# Side-chain swaps in a nanobody against archease

The target is archease from a Nitrososphaerales archaeon.

Target sequence: MSQVRYRMLEHMTDAYIEAYGRDLNEAYSNAAYALTDTVVDIEKVYTEFSKVIEVQGYDLLNLLYNWLEAVLLEMQVEQNVYRAFSTTVSKDDEQWVLRAECFGEKFLAEKHHPKVEVKAVTYHLMEVFQEGNRFVLRFLLDL

Starting nanobody, numbered sequentially rather than by an antibody scheme: DVQLVESGGGLVQPGGSLRLSCAASESISSFDFIAWYRQGPGEQRELVAVIARSGNTYYADSVKGRFTISRDNAKNMVYLLMSNLRPEDTAVYYCNRGDKGPWGQGTQVTVSS

Predicted structure:
Amino acid sequence: MSQVRYRMLEHMTDAYIEAYGRDLNEAYSNAAYALTDTVVDIEKVYTEFSKVIEVQGYDLLNLLYNWLEAVLLEMQVEQNVYRAFSTTVSKDDEQWVLRAECFGEKFLAEKHHPKVEVKAVTYHLMEVFQEGNRFVLRFLLDL
Amino acid sequence: DVQLVESGGGLVQPGGSLRLSCAASESISSFDFIAWYRQGPGEQRELVAVIARSGNTYYADSVKGRFTISRDNAKNMVYLLMSNLRPEDTAVYYCNRGDKGPWGQGTQVTVSS
């Protein structure tokens, strides 16, 4: 079966996204891919440099929130857009840790074709669950 | 500056395998990452696979599960093992440290039915 990375779910005012992965690493990579593709045309982003991003969370929902917020801040503050994400999600004794190598470049409006402005990642309607042989991440982006 | 030279391309039947090589003129352990790209006739160059200094990898959706990127720091080599090849994999393959170049000559992969 062909695996899609994410799909948009119906919502009246905000971007409501469902991202998938066969493991947590893939699911969290695809969530960042989906966020980025909501903001810009991710297929137009080149791999010119890499950056390591590390976040923690006390559970998988908190981890997803912190991860997506970090990626959003890369676009908003650092003006970095990433084409590819190599993530490792692990649990130490007390918390979840996500370490990502992100491959991308500086944002250029005329190249990356901005789509929508995302104001924030929210906990509203956020879900992390396993469905059959895959993980499913749902999250709502405040536009 | 570091030179990256591609080799190992050729003609292969659908379902076949090839291993591409990327030879570096100096230590690859100093690079943040090395990536394989490909460009089909009349198409834009696209990202295929990445291997970071850490050893972590990334694959484009079109090749995930069929291609494996690896490296040998002692030989200053990066490899792309391509399995279950399909006609749509036909392209010139390039390795590079980023998207902007300079680009080598590449190595042609042709998957003919």

Every structure and every effect on binding described here comes from computation, not from experiment.

## 1. D99E+K100P

With D99E+K100P in CDR3, predicted affinity falls relative to the starting design, which remains the reference. Binder D99 lies against target Y46 and hydrogen-bonds to target T47, and the backbones of binder D99 and K100 both bond to target E48. The variant cannot be placed reliably, so its contacts are unknown. Proline lacks an amide hydrogen and restricts the backbone, which could disturb this bonding, but the trial does not separate the swaps.

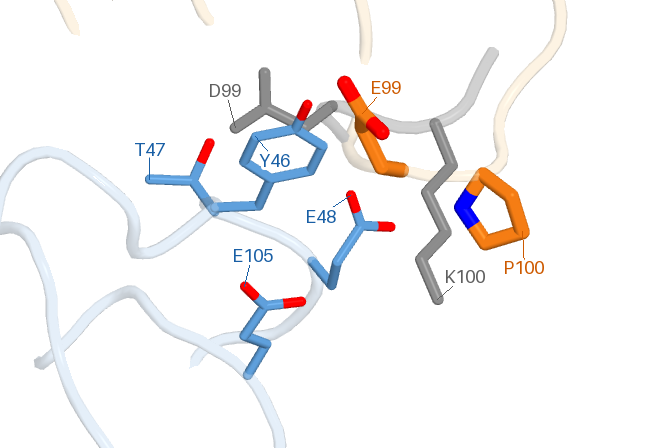
D99E+K100P laid onto the reference pose beside target Y46, T47, E48 and E105, with old side chains in gray, new ones in orange and target residues in blue. Dashes in these pictures mark polar contacts in a single prediction; only those that persist from model to model count as bonds in the text.

## 2. S29A+K100R

S29A+K100R is predicted to be beneficial and becomes the reference. Binder position 29, in CDR1, makes no consistent target contact with either side chain. At position 100, arginine still rests against target E48 and forms a salt bridge with it, while the lysine's backbone hydrogen bond is lost. The charge pairing may help, although neither swap is tested alone.

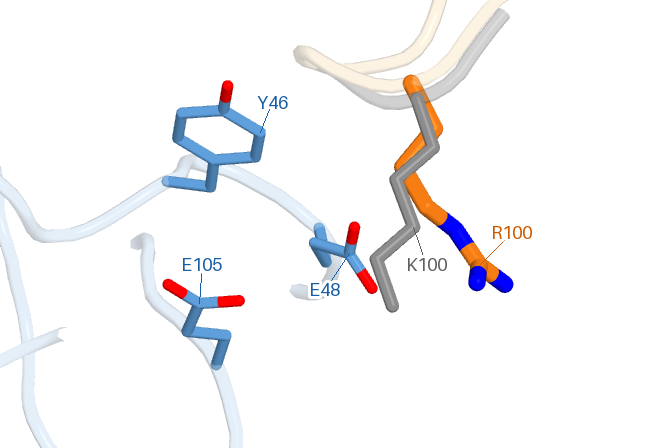
K100R with target Y46, E48 and E105.

## 3. D99E

The modelled interface improves with D99E alone, and the swap is carried forward. Binder residue 99 trades its contacts with target Y46 and T47 for backbone hydrogen bonding to target E48, at the start of a strand. In the binder framework, Y37 gains contact with target Y46 and a bond to the target T47 backbone, and R45 bonds to target Y46. Binder R100 no longer lies against target E48.

The charge is unchanged, so the longer side chain probably helps by letting CDR3 and the framework settle differently. This result also makes proline the likelier cause of the loss in trial 1.

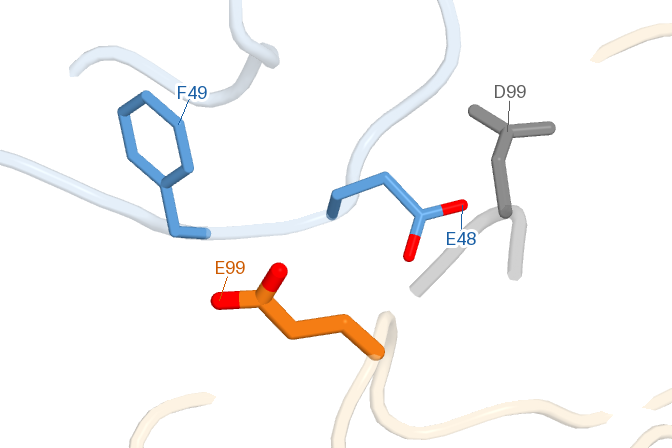
D99E with target E48 and F49, the old binder laid onto the new pose.

## 4. A35Y+N56R

Predicted affinity falls sharply with A35Y+N56R, and the reference is unchanged. Binder A35, in CDR1, only grazes target T47, while N56, in CDR2, hydrogen-bonds to target E101. No dependable binding mode emerges for the variant. Arginine could in principle pair with that glutamate, but both swaps add considerable bulk, and either may crowd the interface.

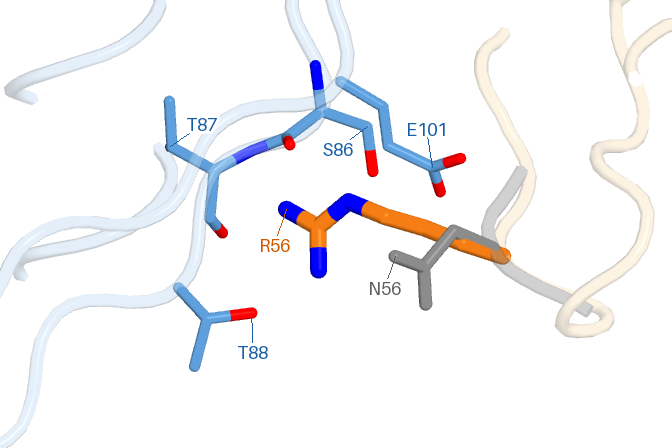
N56R laid onto the reference pose near target S86, T87, T88 and E101.

## 5. A52I

A52I is predicted to be strongly deleterious and is dropped. Binder A52, in CDR2, sits against the ring of target F103, a strand residue. With isoleucine there, the complex is no longer modelled with confidence. More hydrophobic surface might seem to suit a phenylalanine, but this single swap suggests that the space fits a methyl group and cannot take a larger, branched chain.

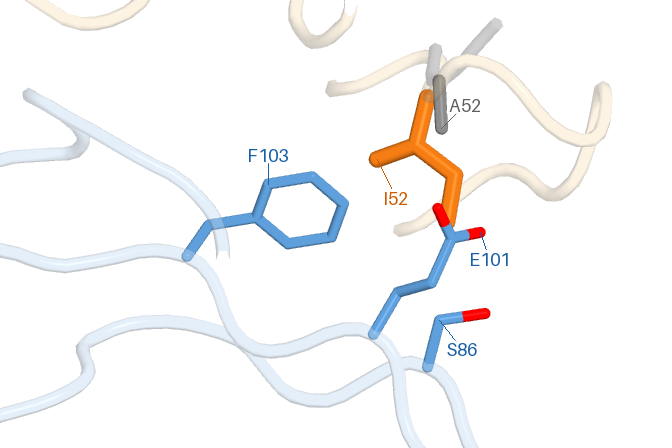
A52I laid onto the reference pose beside target S86, E101 and F103.

## 6. D32N+N56A+R100D+G101S

The modelled interface deteriorates badly with D32N+N56A+R100D+G101S, so none of these swaps is kept. In the reference, binder D32 in CDR1 brushes target S50, binder N56 bonds to target E101, and binder R100 and G101 have no lasting contacts. The variant's placement is uncertain. Alanine cannot make asparagine's side-chain hydrogen bond, and aspartate at 100 brings negative charge toward target E48. Either could hurt, but the cause is not isolated.

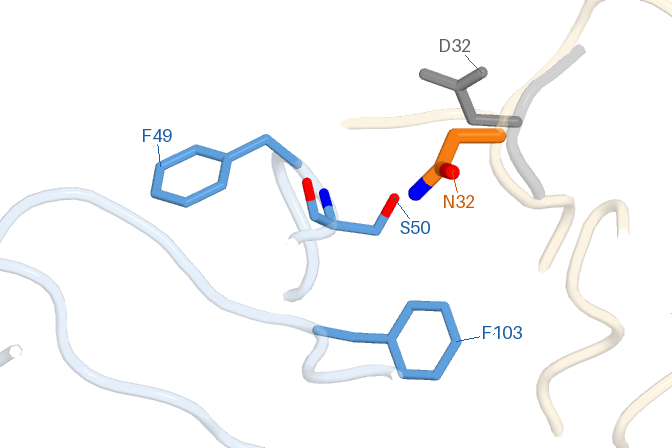
D32N laid onto the reference pose near target F49, S50 and F103.

## 7. Y58W

Predicted affinity rises with Y58W, which gives a new reference. Binder Y58, in CDR2, hydrogen-bonds to target R5 and R83 and lies against target A84. Tryptophan gives up those bonds and keeps the contact with the alanine, so its broader ring may cover this strand surface well enough to outweigh them.

Contacts also shift farther away. Binder E99 gains hydrogen bonds to target T47, and binder R100 meets target Y46. Binder F33 loses target S50, and binder Y37 loses target Y46 and its bond to the target T47 backbone.

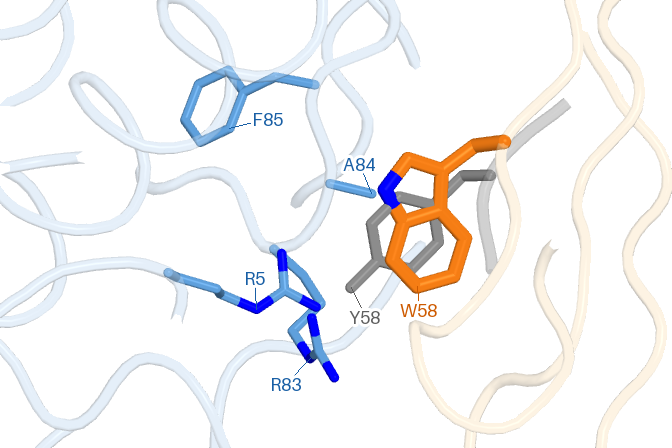
Y58W with target R5, R83, A84 and F85.

## 8. D32N+W58Y+E99D+R100K

D32N+W58Y+E99D+R100K brings a large fall in predicted affinity, and the reference stands. Binder W58 covers target A84, and binder E99 engages target Y46, T47 and E48. In this model of the reference, binder R100 lies along target Y46 and E48 and forms a salt bridge with target E105. The variant has no trustworthy pose.

Undoing the favorable swaps at 58 and 99 probably contributes. However, the starting design binds in the model with Y58, D99 and K100, so D32N or the combination may also matter.

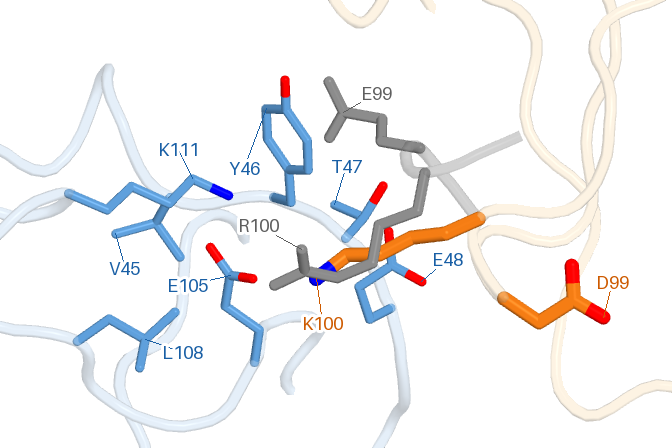
R100K and E99D laid onto the reference pose among target V45, Y46, T47, E48, E105, L108 and K111.

## 9. S30G+F31I

S30G+F31I is predicted to be neutral and is not adopted. Neither CDR1 position touches the target consistently before or after, and the only gain is closer contact between binder N56 and target E101. This stretch appears to tolerate change because it lies outside the interface.

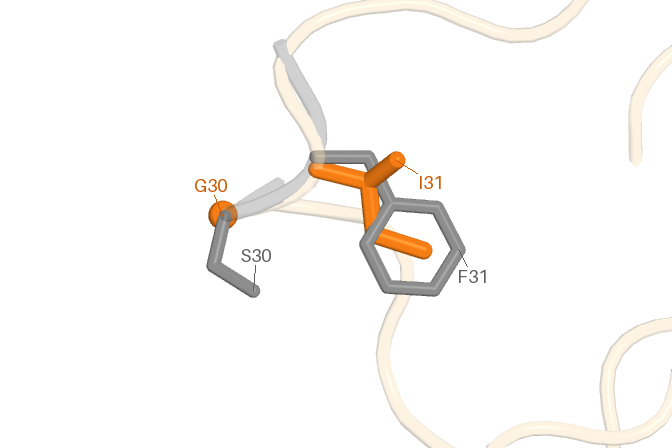
S30G+F31I, with no target residue near enough to draw.

## 10. S30G

With S30G alone, predicted affinity is essentially unchanged, and so is the reference. Binder position 30 stays clear of the target. Binder F33 regains target S50 and binder Y37 regains target Y46 and the T47 backbone, while binder E99 loses hydrogen bonds to target T47 and E48. These arrangements seem roughly equivalent, which argues against leaning on any one of these bonds.

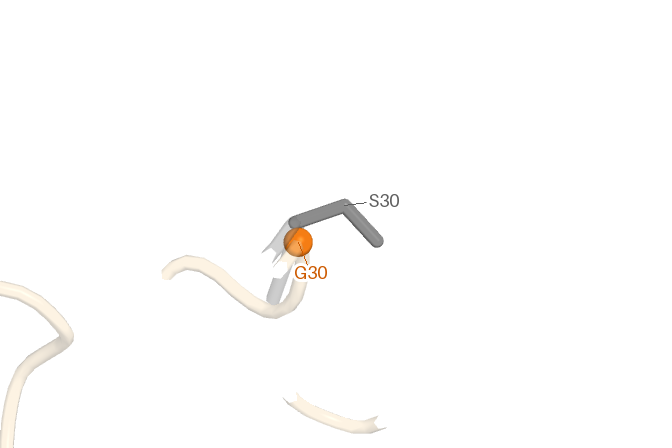
S30G, with no target residue close enough to show.

## 11. R100G

The modelled interface holds steady with R100G, and arginine stays in the reference. Glycine loses the arginine's contact with target Y46 and E48 and its salt bridge to target E105, but keeps the backbone hydrogen bond to target E48. It also removes a positive charge near target K111, which may offset the losses.

The backbone therefore seems to matter more than the side chain at this stage. That fits the suspicion of proline in trial 1 and cautions against crediting trial 2 to a salt bridge alone.

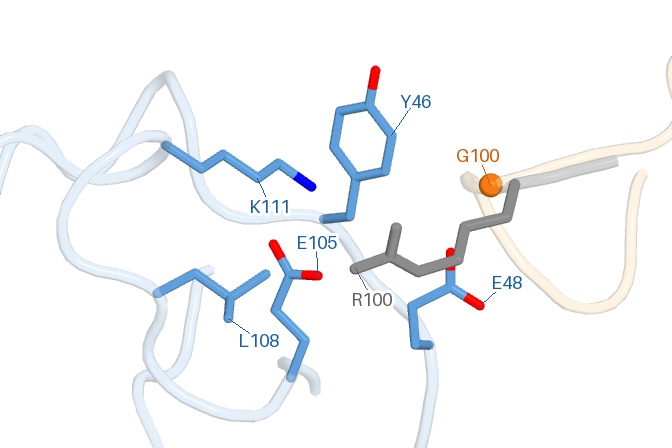
R100G with target Y46, E48, E105, L108 and K111.

## 12. F33Y

F33Y is predicted to be severely deleterious and is discarded. Binder F33, in CDR1, nestles among target T47, E48, F49 and F103. Adding just a hydroxyl leaves the complex without a reliable model. The ring is probably enclosed too closely to admit the extra atom or to offer it a hydrogen-bonding partner.

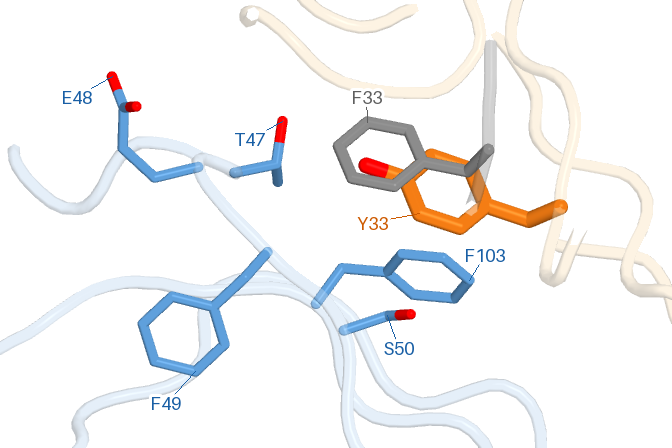
F33Y with target T47, E48, F49, S50 and F103.

## 13. F31I+D32N

Predicted affinity falls steeply with F31I+D32N, leaving the reference in place. Binder position 31 remains out of contact, while N32 turns the aspartate's glancing contact with target S50 into a hydrogen bond. The contacts do not explain the loss. F31I is tolerated alongside S30G in trial 9, so D32N or this particular pairing is suspect, perhaps through an effect on the shape of CDR1.

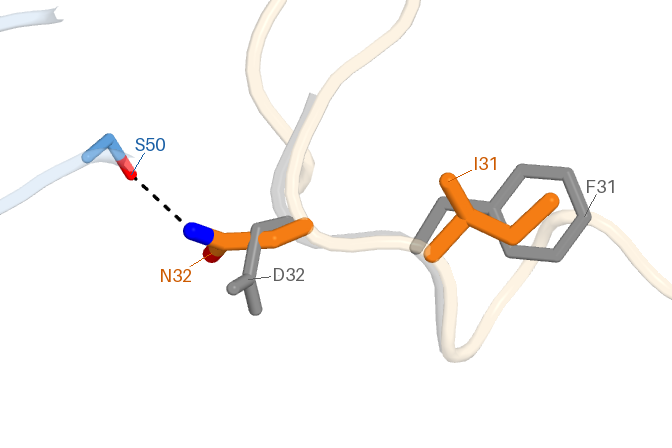
D32N and F31I with target S50.

## 14. S30G+D32N+R53K+G101S

The modelled interface improves with S30G+D32N+R53K+G101S, and all four swaps enter the reference. Binder N32 only skims target S50, as the aspartate does, and binder positions 30, 53 (CDR2) and 101 (CDR3) make no persistent contact before or after. Binder F33 and Y37 recover their contacts with target S50, Y46 and the T47 backbone, while binder E99 loses its hold on target Y46 and T47.

A similar shift in trial 10 is neutral, so the contacts leave this gain unexplained, and no single swap earns the credit. D32N is evidently acceptable in some combinations, despite its presence in trials 6, 8 and 13.

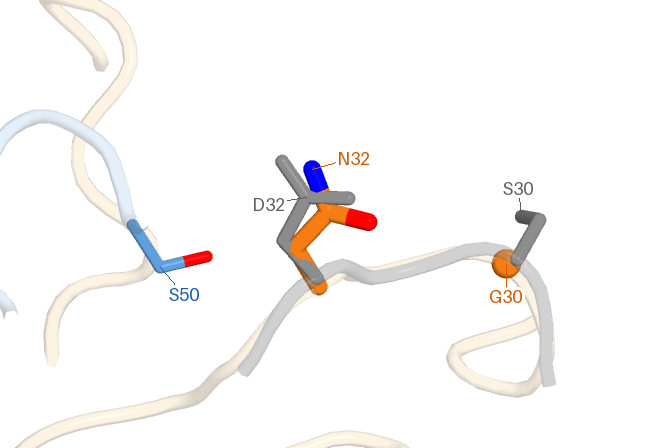
D32N and S30G with target S50.

## 15. N32W+F33Y+S54N+W58F

N32W+F33Y+S54N+W58F is predicted to be highly deleterious and is rejected. In the reference, binder N32 is at the edge of target S50, and binder F33 spans target T47 to S50 and F103. Binder S54 hydrogen-bonds to target E101, and binder W58 rests on target R83 and A84. The variant cannot be positioned with confidence. F33Y alone causes a comparable loss in trial 12, so little can be inferred about the other swaps.

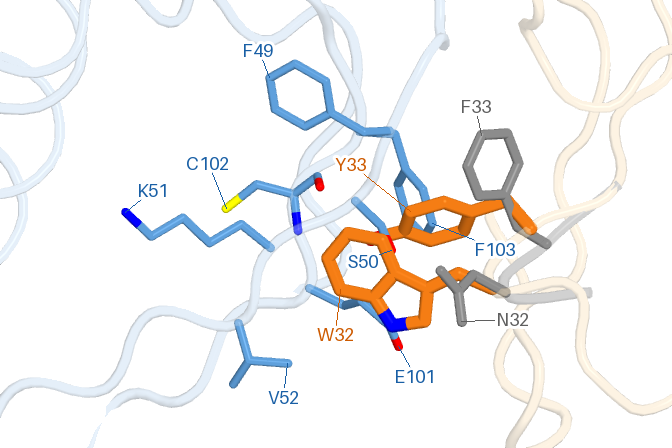
F33Y and N32W laid onto the reference pose near target F49, S50, K51, V52, E101, C102 and F103.

## The best design

The best design is that of trial 14, carrying S29A+S30G+D32N+R53K+Y58W+D99E+K100R+G101S. Its complex is modelled confidently, and its predicted affinity is far above that of the starting nanobody.

Final sequence: DVQLVESGGGLVQPGGSLRLSCAASESIAGFNFIAWYRQGPGEQRELVAVIAKSGNTWYADSVKGRFTISRDNAKNMVYLLMSNLRPEDTAVYYCNRGERSPWGQGTQVTVSS

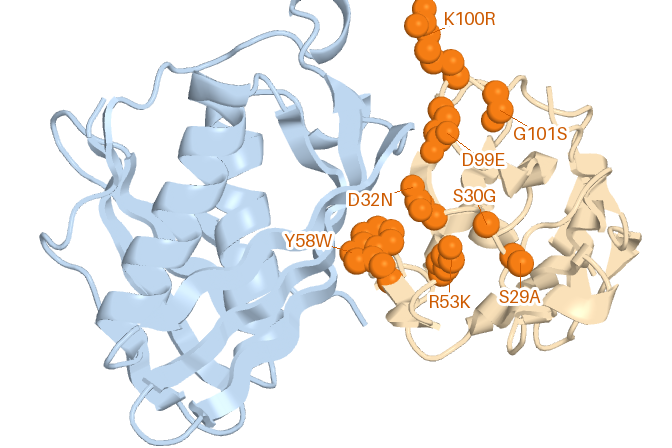
The whole final complex, with the target in pale blue, the binder in pale orange and side chains that differ from the start as orange spheres.

## What this target wants

The predictions favor a close nonpolar fit around target F103, supplied by binder F33, V50 and A52. Phenylalanine at 33 and a small side chain at 52 are worth keeping, since F33Y and A52I are each very costly in the models. Over target R83 and A84, tryptophan at binder 58 is preferred to tyrosine, even at the expense of hydrogen bonds.

Along target Y46 to E48, the predictions favor glutamate over aspartate at binder 99 and a CDR3 backbone free to hydrogen-bond. Position 100 accepts arginine or glycine, whereas proline and aspartate appear only in combinations that lower predicted affinity. Framework Y37, L47 and W103 also support this region in the final model, though none is varied.

Binder S54 and N56 offer small polar groups to target E101, and binder D61 and K64 form salt bridges with target R5 and E26, but their individual contributions are untested. Positions 29 to 31 lie off the interface and allow some variation, while asparagine at 32 depends on the swaps around it. Above all, the predictions argue against adding bulk beside target F103.